Interviewer: The target is a GTPase-associated adaptor domain-containing protein from Betaproteobacteria.

Target sequence: MEAVAREVPPSPPTEADVTEPSTDNLVFRFWQLSGSQMRDIALELGLITKADLKVPPHQRYHSALKLAREKGLLVELAKEIEKREKCA

Starting nanobody, numbered sequentially along its chain: DVQLVESGGGLVQAGGSLRLSCAASGFPLSAFFTYWGRQAPGKGREWVSGIDFFDGTTYYADSVKGRFTISRDNAKNTLYLQMNNLKPEDTALYYCARKWTSDNDFIYWGQGTQVTVSS

Structure prediction before any mutation:
Amino acid sequence: MEAVAREVPPSPPTEADVTEPSTDNLVFRFWQLSGSQMRDIALELGLITKADLKVPPHQRYHSALKLAREKGLLVELAKEIEKREKCA
Amino acid sequence: DVQLVESGGGLVQAGGSLRLSCAASGFPLSAFFTYWGRQAPGKGREWVSGIDFFDGTTYYADSVKGRFTISRDNAKNTLYLQMNNLKPEDTALYYCARKWTSDNDFIYWGQGTQVTVSS
């Protein structure tokens, strides 16, 4: 598939009746990072331990993201994701 | 071995509906983070919707919330995207993707299926 560079952001949503958590975009942005970036963020924020690196990645990061919401760390997670997106 | 084959695209009028399918082979959908993405002409790839296999939690890009519904059929190893109330800005090549997270990340995606929404 051929990509053409365009800097225009996607249109904002207009469905006001949707009540999904505001974190959906954050979850997808996290999954767009490299595996090493995802690991470093999750370790730094205490969402996983080194022992968790033996757990399959899809399970590891599913649990990490749920823990981030539970511990109220979504703002911190967003900041760490943004740092990695800017260095890309 | 790993293959993702999208189908169900086409030309549809604004306000219409389409259902996309992604048949996965070489891996079970339940073992990986799998999602729908799209690429509009002249734009980069963007994510659309994903599903968490552990508890079935669904995730949507803000632009499609309330109009699109992701689902899966584990017996058929197939991911679906029900698209309702389609708009011209939904025109894009839609693909399903699998994220493999390691030190050297890979994203596997299919050839895509074209969705064209006329006004």

Designer: Every structure and outcome here is a computed prediction, with no laboratory measurement behind it.

Interviewer: The first variant combines F53Y and Y59R in CDR2 with D105G in CDR3. Binder F53 rests on target H58, Y59 on target D24 and V27, and D105 on target S34, with a hydrogen bond to the G35 backbone. Does the predicted hold change?

Designer: Yes, it weakens greatly, so the start remains the working design. The variant cannot be placed reliably on the target, and no single mutation can be blamed.

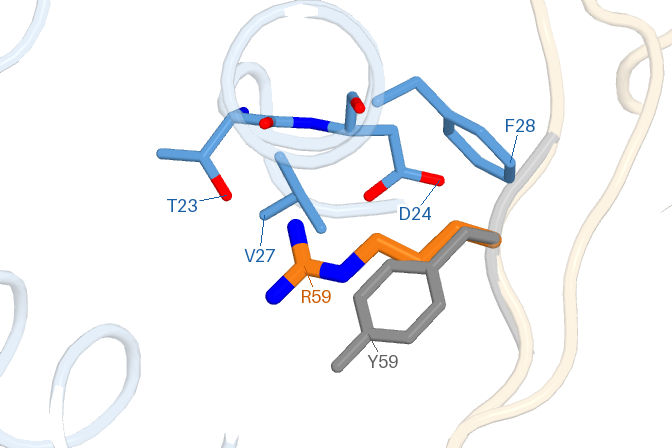
Y59R is overlaid on the earlier pose near target T23, D24, V27 and F28, with the old side chain gray, the new one orange and the target blue. Only one of the repeated predictions is pictured each time, with dashes for its possible hydrogen bonds; the text counts only contacts that most of the models share.

Interviewer: Next come A31D in CDR1, D52F in CDR2 and W100D in CDR3. The A31 backbone hydrogen-bonds to target H58, D52 touches and hydrogen-bonds to target H62, and W100 has no lasting contact. Is predicted binding better or worse?

Designer: Better, and all three carry forward. The binder shifts, setting F52 against target H58, Q59 and H62, while D31 grazes H58 and D100 stays unengaged. Binder F33 and D55 gain hydrogen bonds to H58 and H62 respectively, though F53 and F54 lose contacts. A ring may suit this histidine-bearing helix, but the credit belongs to the set.

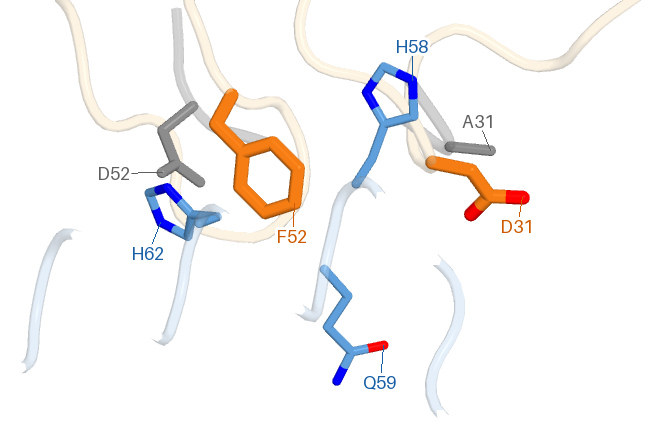
D52F and A31D are shown with target H58, Q59 and H62.

Interviewer: In CDR3, T101 lies against target P57 and H58. What is the expected effect of T101D?

Designer: It is expected to diminish binding, so T101 stays. Aspartate touches the same pair, while the pose shifts and binder F54 reaches target Q59. These contacts don't explain the loss.

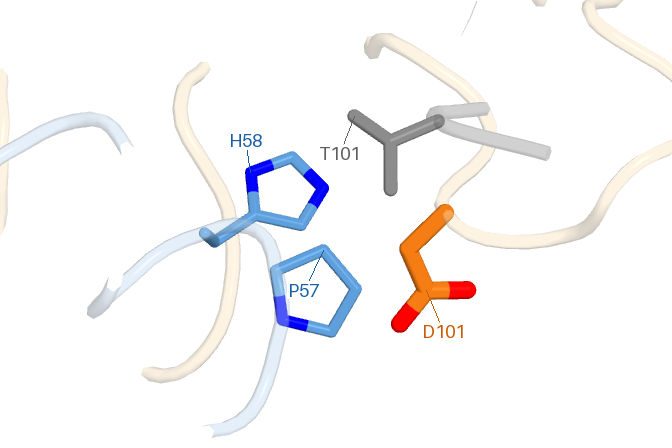
T101D is shown beside target P57 and H58.

Interviewer: In CDR2, F53 now has no stable partner on the target. How does F53A change predicted affinity?

Designer: It probably raises it, and A53 joins the working design. Alanine has no stable partner either, though binder W109 now meets target V4. Any benefit of trimming the ring is presumably indirect.

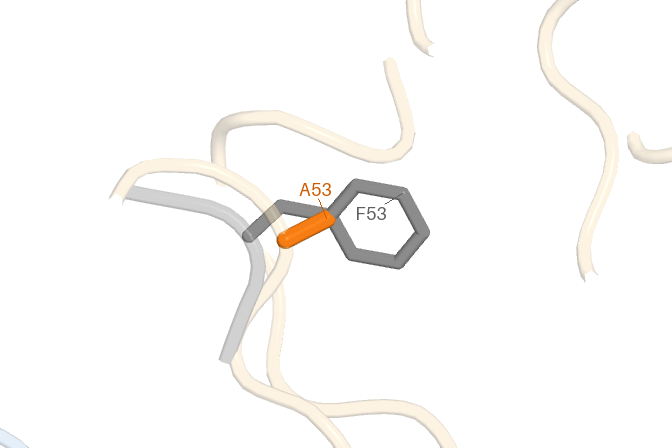
F53A is shown with no target residue close enough to draw.

Interviewer: Now Y35T in CDR1 comes together with T101D. Binder Y35 leans on target F28, and T101 on target P57. Does the pair reduce affinity?

Designer: No, predicted affinity seems to increase, and both are kept. T35 makes no lasting contact, D101 rests on target H58, and binder D103 gains a salt bridge to target R60, while W109 leaves target V4. Since T101D alone hurts in the earlier design, its effect may depend on context, or Y35T may outweigh it.

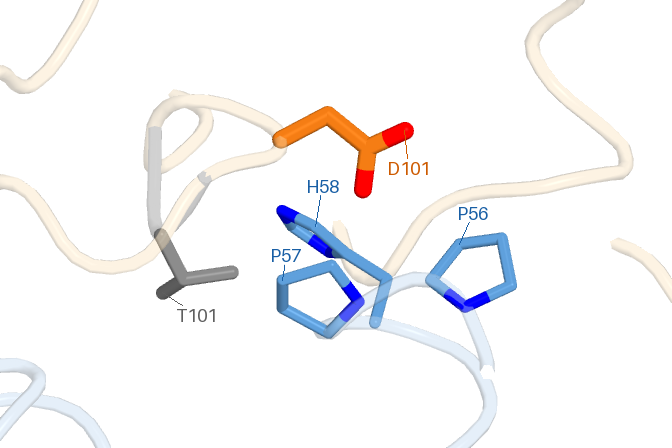
T101D is shown with target P56, P57 and H58.

Interviewer: In CDR2, T57 sits against target H62. How does T57N stack up against the working design?

Designer: Far behind in predicted binding, so it is dropped. Asparagine loses H62 and the binder shifts. Its F52 trades target H58 for W31, and its D55 loses a salt bridge to target K66. Threonine's compact, branched shape may help seat the loop.

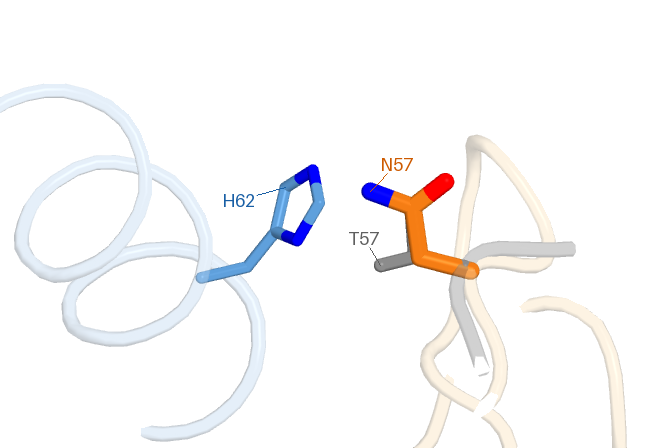
T57N is shown with target H62.

Interviewer: Nearby, binder Y59 covers target D24 and V27. If we swap in Y59L, does the binder hold on differently?

Designer: Yes, it is predicted to lose much of its hold, so tyrosine stays. Leucine reaches both residues plus target F28, but binder D55 and T57 stop packing against target H62, and F52 leaves target H58. The larger aromatic side chain may position the rest of CDR2.

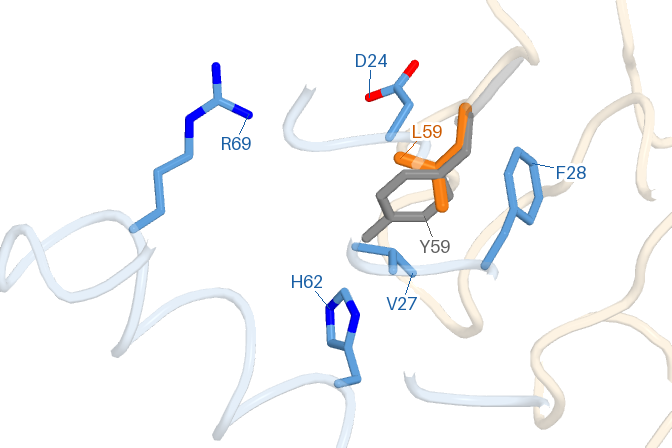
Y59L is shown with target D24, V27, F28, H62 and R69.

Interviewer: Binder F52 touches target H58 and H62, and binder D101 also touches H58. Do F52M and D101G together leave binding better or worse?

Designer: Worse, by prediction, and neither is kept. In a shifted pose, methionine retains only H62, and glycine skims target P57, H58 and Y61. The salt bridges to target K66 and R60 disappear. Added flexibility at either position could be responsible.

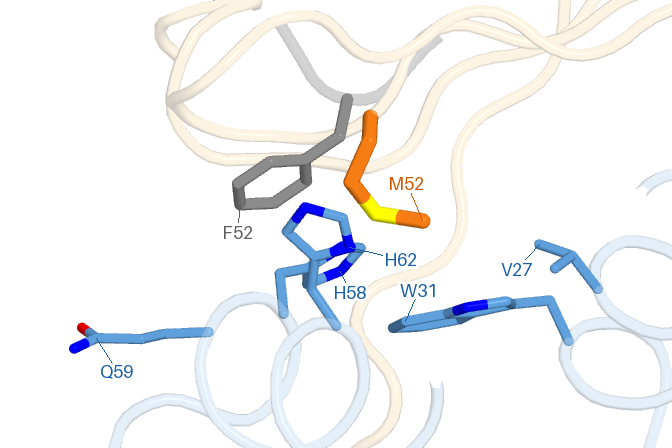
F52M is shown with target V27, W31, H58, Q59 and H62.

Interviewer: Back at binder T57, which contacts target H62, what effect is expected from T57S?

Designer: A large drop in binding is expected, so threonine remains. Serine only brushes H62, and binder F52 again trades target H58 for W31. Serine keeps the hydroxyl but lacks the methyl group, which suggests that this small piece of packing matters.

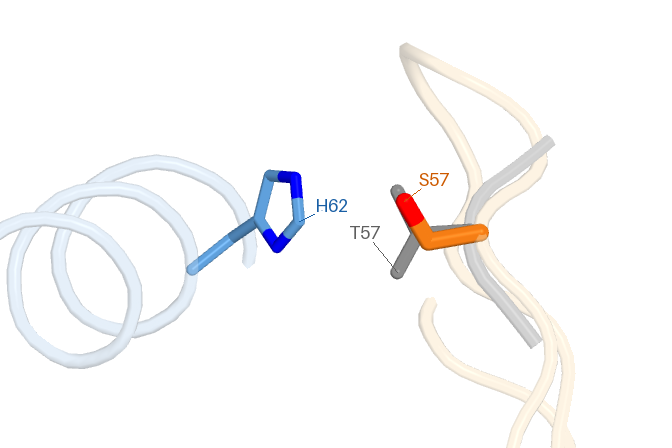
T57S is shown with target H62.

Interviewer: In CDR3, D105 touches target S34 and hydrogen-bonds to the backbone of target G35. How does D105H change predicted affinity?

Designer: It probably lowers it, so D105 stays. Histidine lies against target L33 and S34 without that bond. Binder D103 bonds to G35 instead and gives up its salt bridge to target R60. A small carboxylate may suit the backbone at the start of this helix better than a ring does.

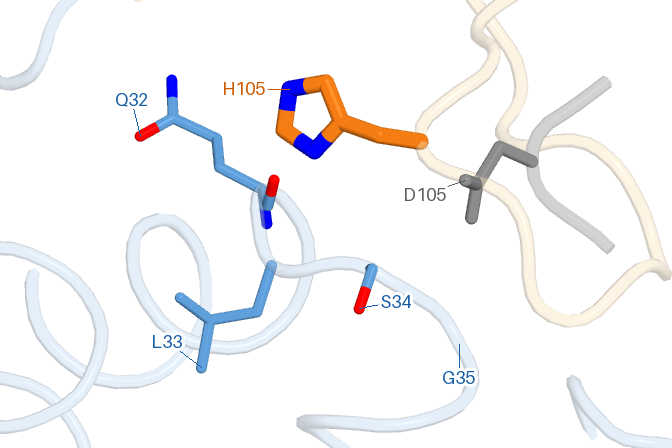
D105H is shown with target Q32, L33, S34 and G35.

Interviewer: Binder F52 still rests on target H58 and H62. Does F52R reduce affinity?

Designer: Yes, predicted affinity seems to fall sharply, and F52 is retained. No reliable pose emerges, so I can only infer that a long, positively charged side chain is a poor substitute for a ring against these histidines.

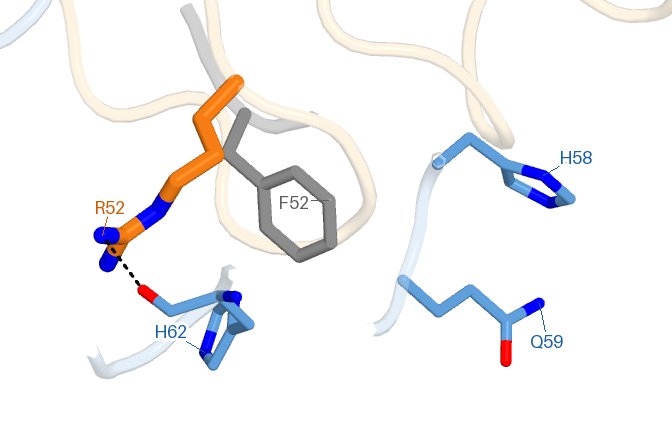
F52R is shown with target H58, Q59 and H62.

Interviewer: Take T57R, D101G and F106H together. Binder T57 contacts target H62, while D101 and F106 in CDR3 contact target H58 and A5 respectively. How does this variant compare with the working design?

Designer: Its predicted binding is far behind, and nothing carries forward. The pose shifts, R57 and G101 make only glancing contacts, and H106 loses A5. The salt bridges to target K66 and R60 go too. This fits the sensitivity of position 57, but the three effects cannot be separated.

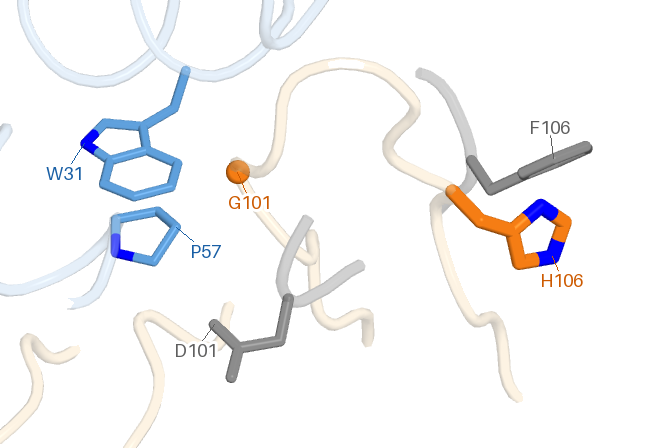
D101G and F106H are shown with target W31 and P57.

Interviewer: In CDR3, N104 has no consistent contact with the target. Does swapping in N104L alter the hold?

Designer: Yes, the binder is predicted to hold on better, and L104 enters the working design. Leucine nestles against target M38, P57 and Y61, and binder K99 gains packing against target W31. Covering this hydrophobic patch probably outweighs losing the salt bridge to target R60 and the contact with target S34.

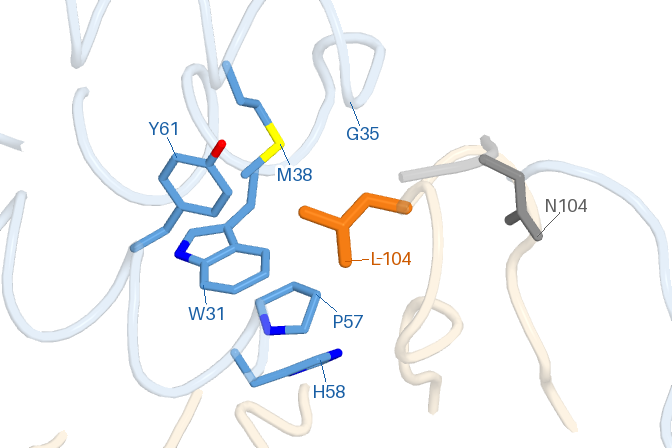
N104L is shown with target W31, G35, M38, P57, H58 and Y61.

Interviewer: Consider F52Q, T57H and D100N. Binder F52 spans target H58, Q59 and H62, binder T57 touches H62, and the binder's D100 backbone hydrogen-bonds to H58. Is binding better or worse?

Designer: It is predicted to be worse, so the working design stands. Q52 keeps only H62, H57 disengages, and N100 hardly reaches H58. Binder D55 also loses its salt bridge to target K66. Thinner packing along this helix is a plausible cause, though no mutation is isolated.

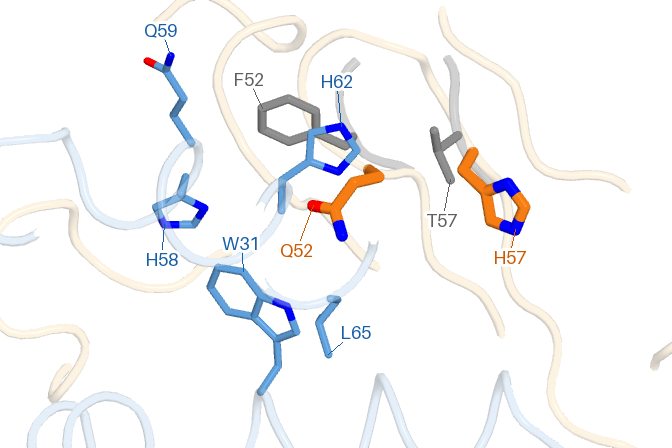
F52Q and T57H are shown with target W31, H58, Q59, H62 and L65.

Interviewer: In CDR3, F106 now lacks a regular target contact. What is the expected effect of F106Y?

Designer: Essentially no effect on binding is expected, and F106 stays. Tyrosine is equally unengaged, so its extra hydroxyl apparently adds nothing.

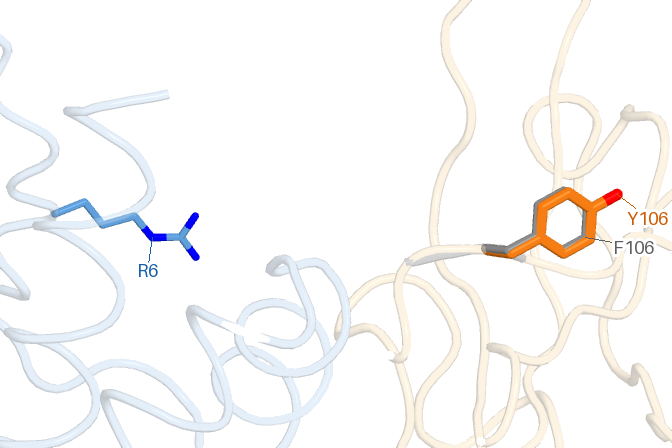
F106Y is shown with target R6.

Interviewer: At that same unengaged position, how does F106K change predicted affinity?

Designer: It probably lowers it, so lysine is not kept. It finds no target partner, while binder D105 regains target S34 and F52 loses target Q59. The contacts give no clear explanation, although an aromatic ring here may support the shape of CDR3.

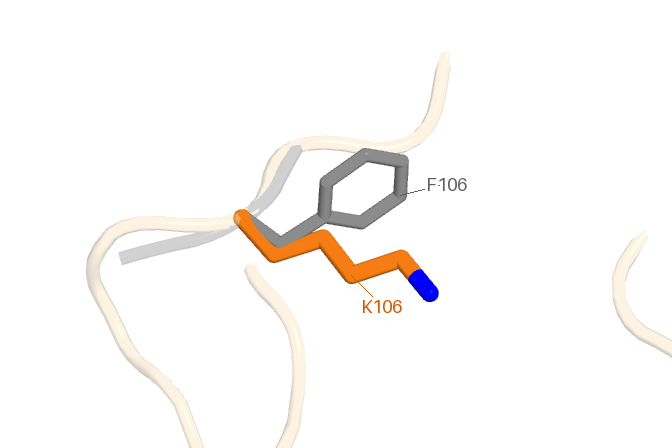
F106K is shown with no target residue close enough to draw.

Interviewer: Which design comes out best overall?

Designer: The one carrying A31D, Y35T, D52F, F53A, W100D, T101D and N104L. It is predicted to bind far better than the start, with a confidently modelled interface.

Final sequence: DVQLVESGGGLVQAGGSLRLSCAASGFPLSDFFTTWGRQAPGKGREWVSGIFAFDGTTYYADSVKGRFTISRDNAKNTLYLQMNNLKPEDTALYYCARKDDSDLDFIYWGQGTQVTVSS

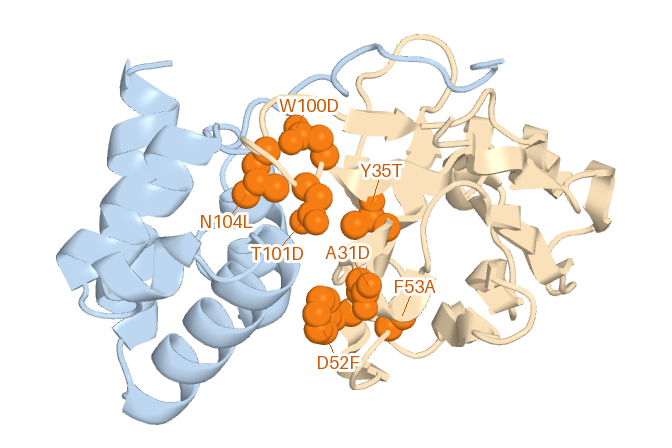
The whole final complex is shown with the target pale blue, the binder pale orange and the side chains that differ from the start as orange spheres.

Interviewer: What does this target want from a binder?

Designer: The predictions favor close CDR2 packing along the target helix bearing H58, Q59 and H62. That means phenylalanine at binder position 52 and threonine at 57, with D55 bonding to target H62 and K66. They also favor tyrosine at 59 against target D24, V27 and F28.

In CDR3, they favor hydrophobic leucine at 104 over target M38, P57 and Y61, and aspartate at 105 for the target's G35 backbone. Binder F33 and K99 engage target W31 and H58, framework W47 meets target F28 and Q32, and framework Y60 and K65 bond to target D24, though no variant tests those positions.

The predictions argue against arginine at 52, serine or asparagine at 57, leucine at 59 and histidine at 105. Even without direct contact, they prefer alanine to phenylalanine at 53, and phenylalanine or tyrosine to lysine at 106.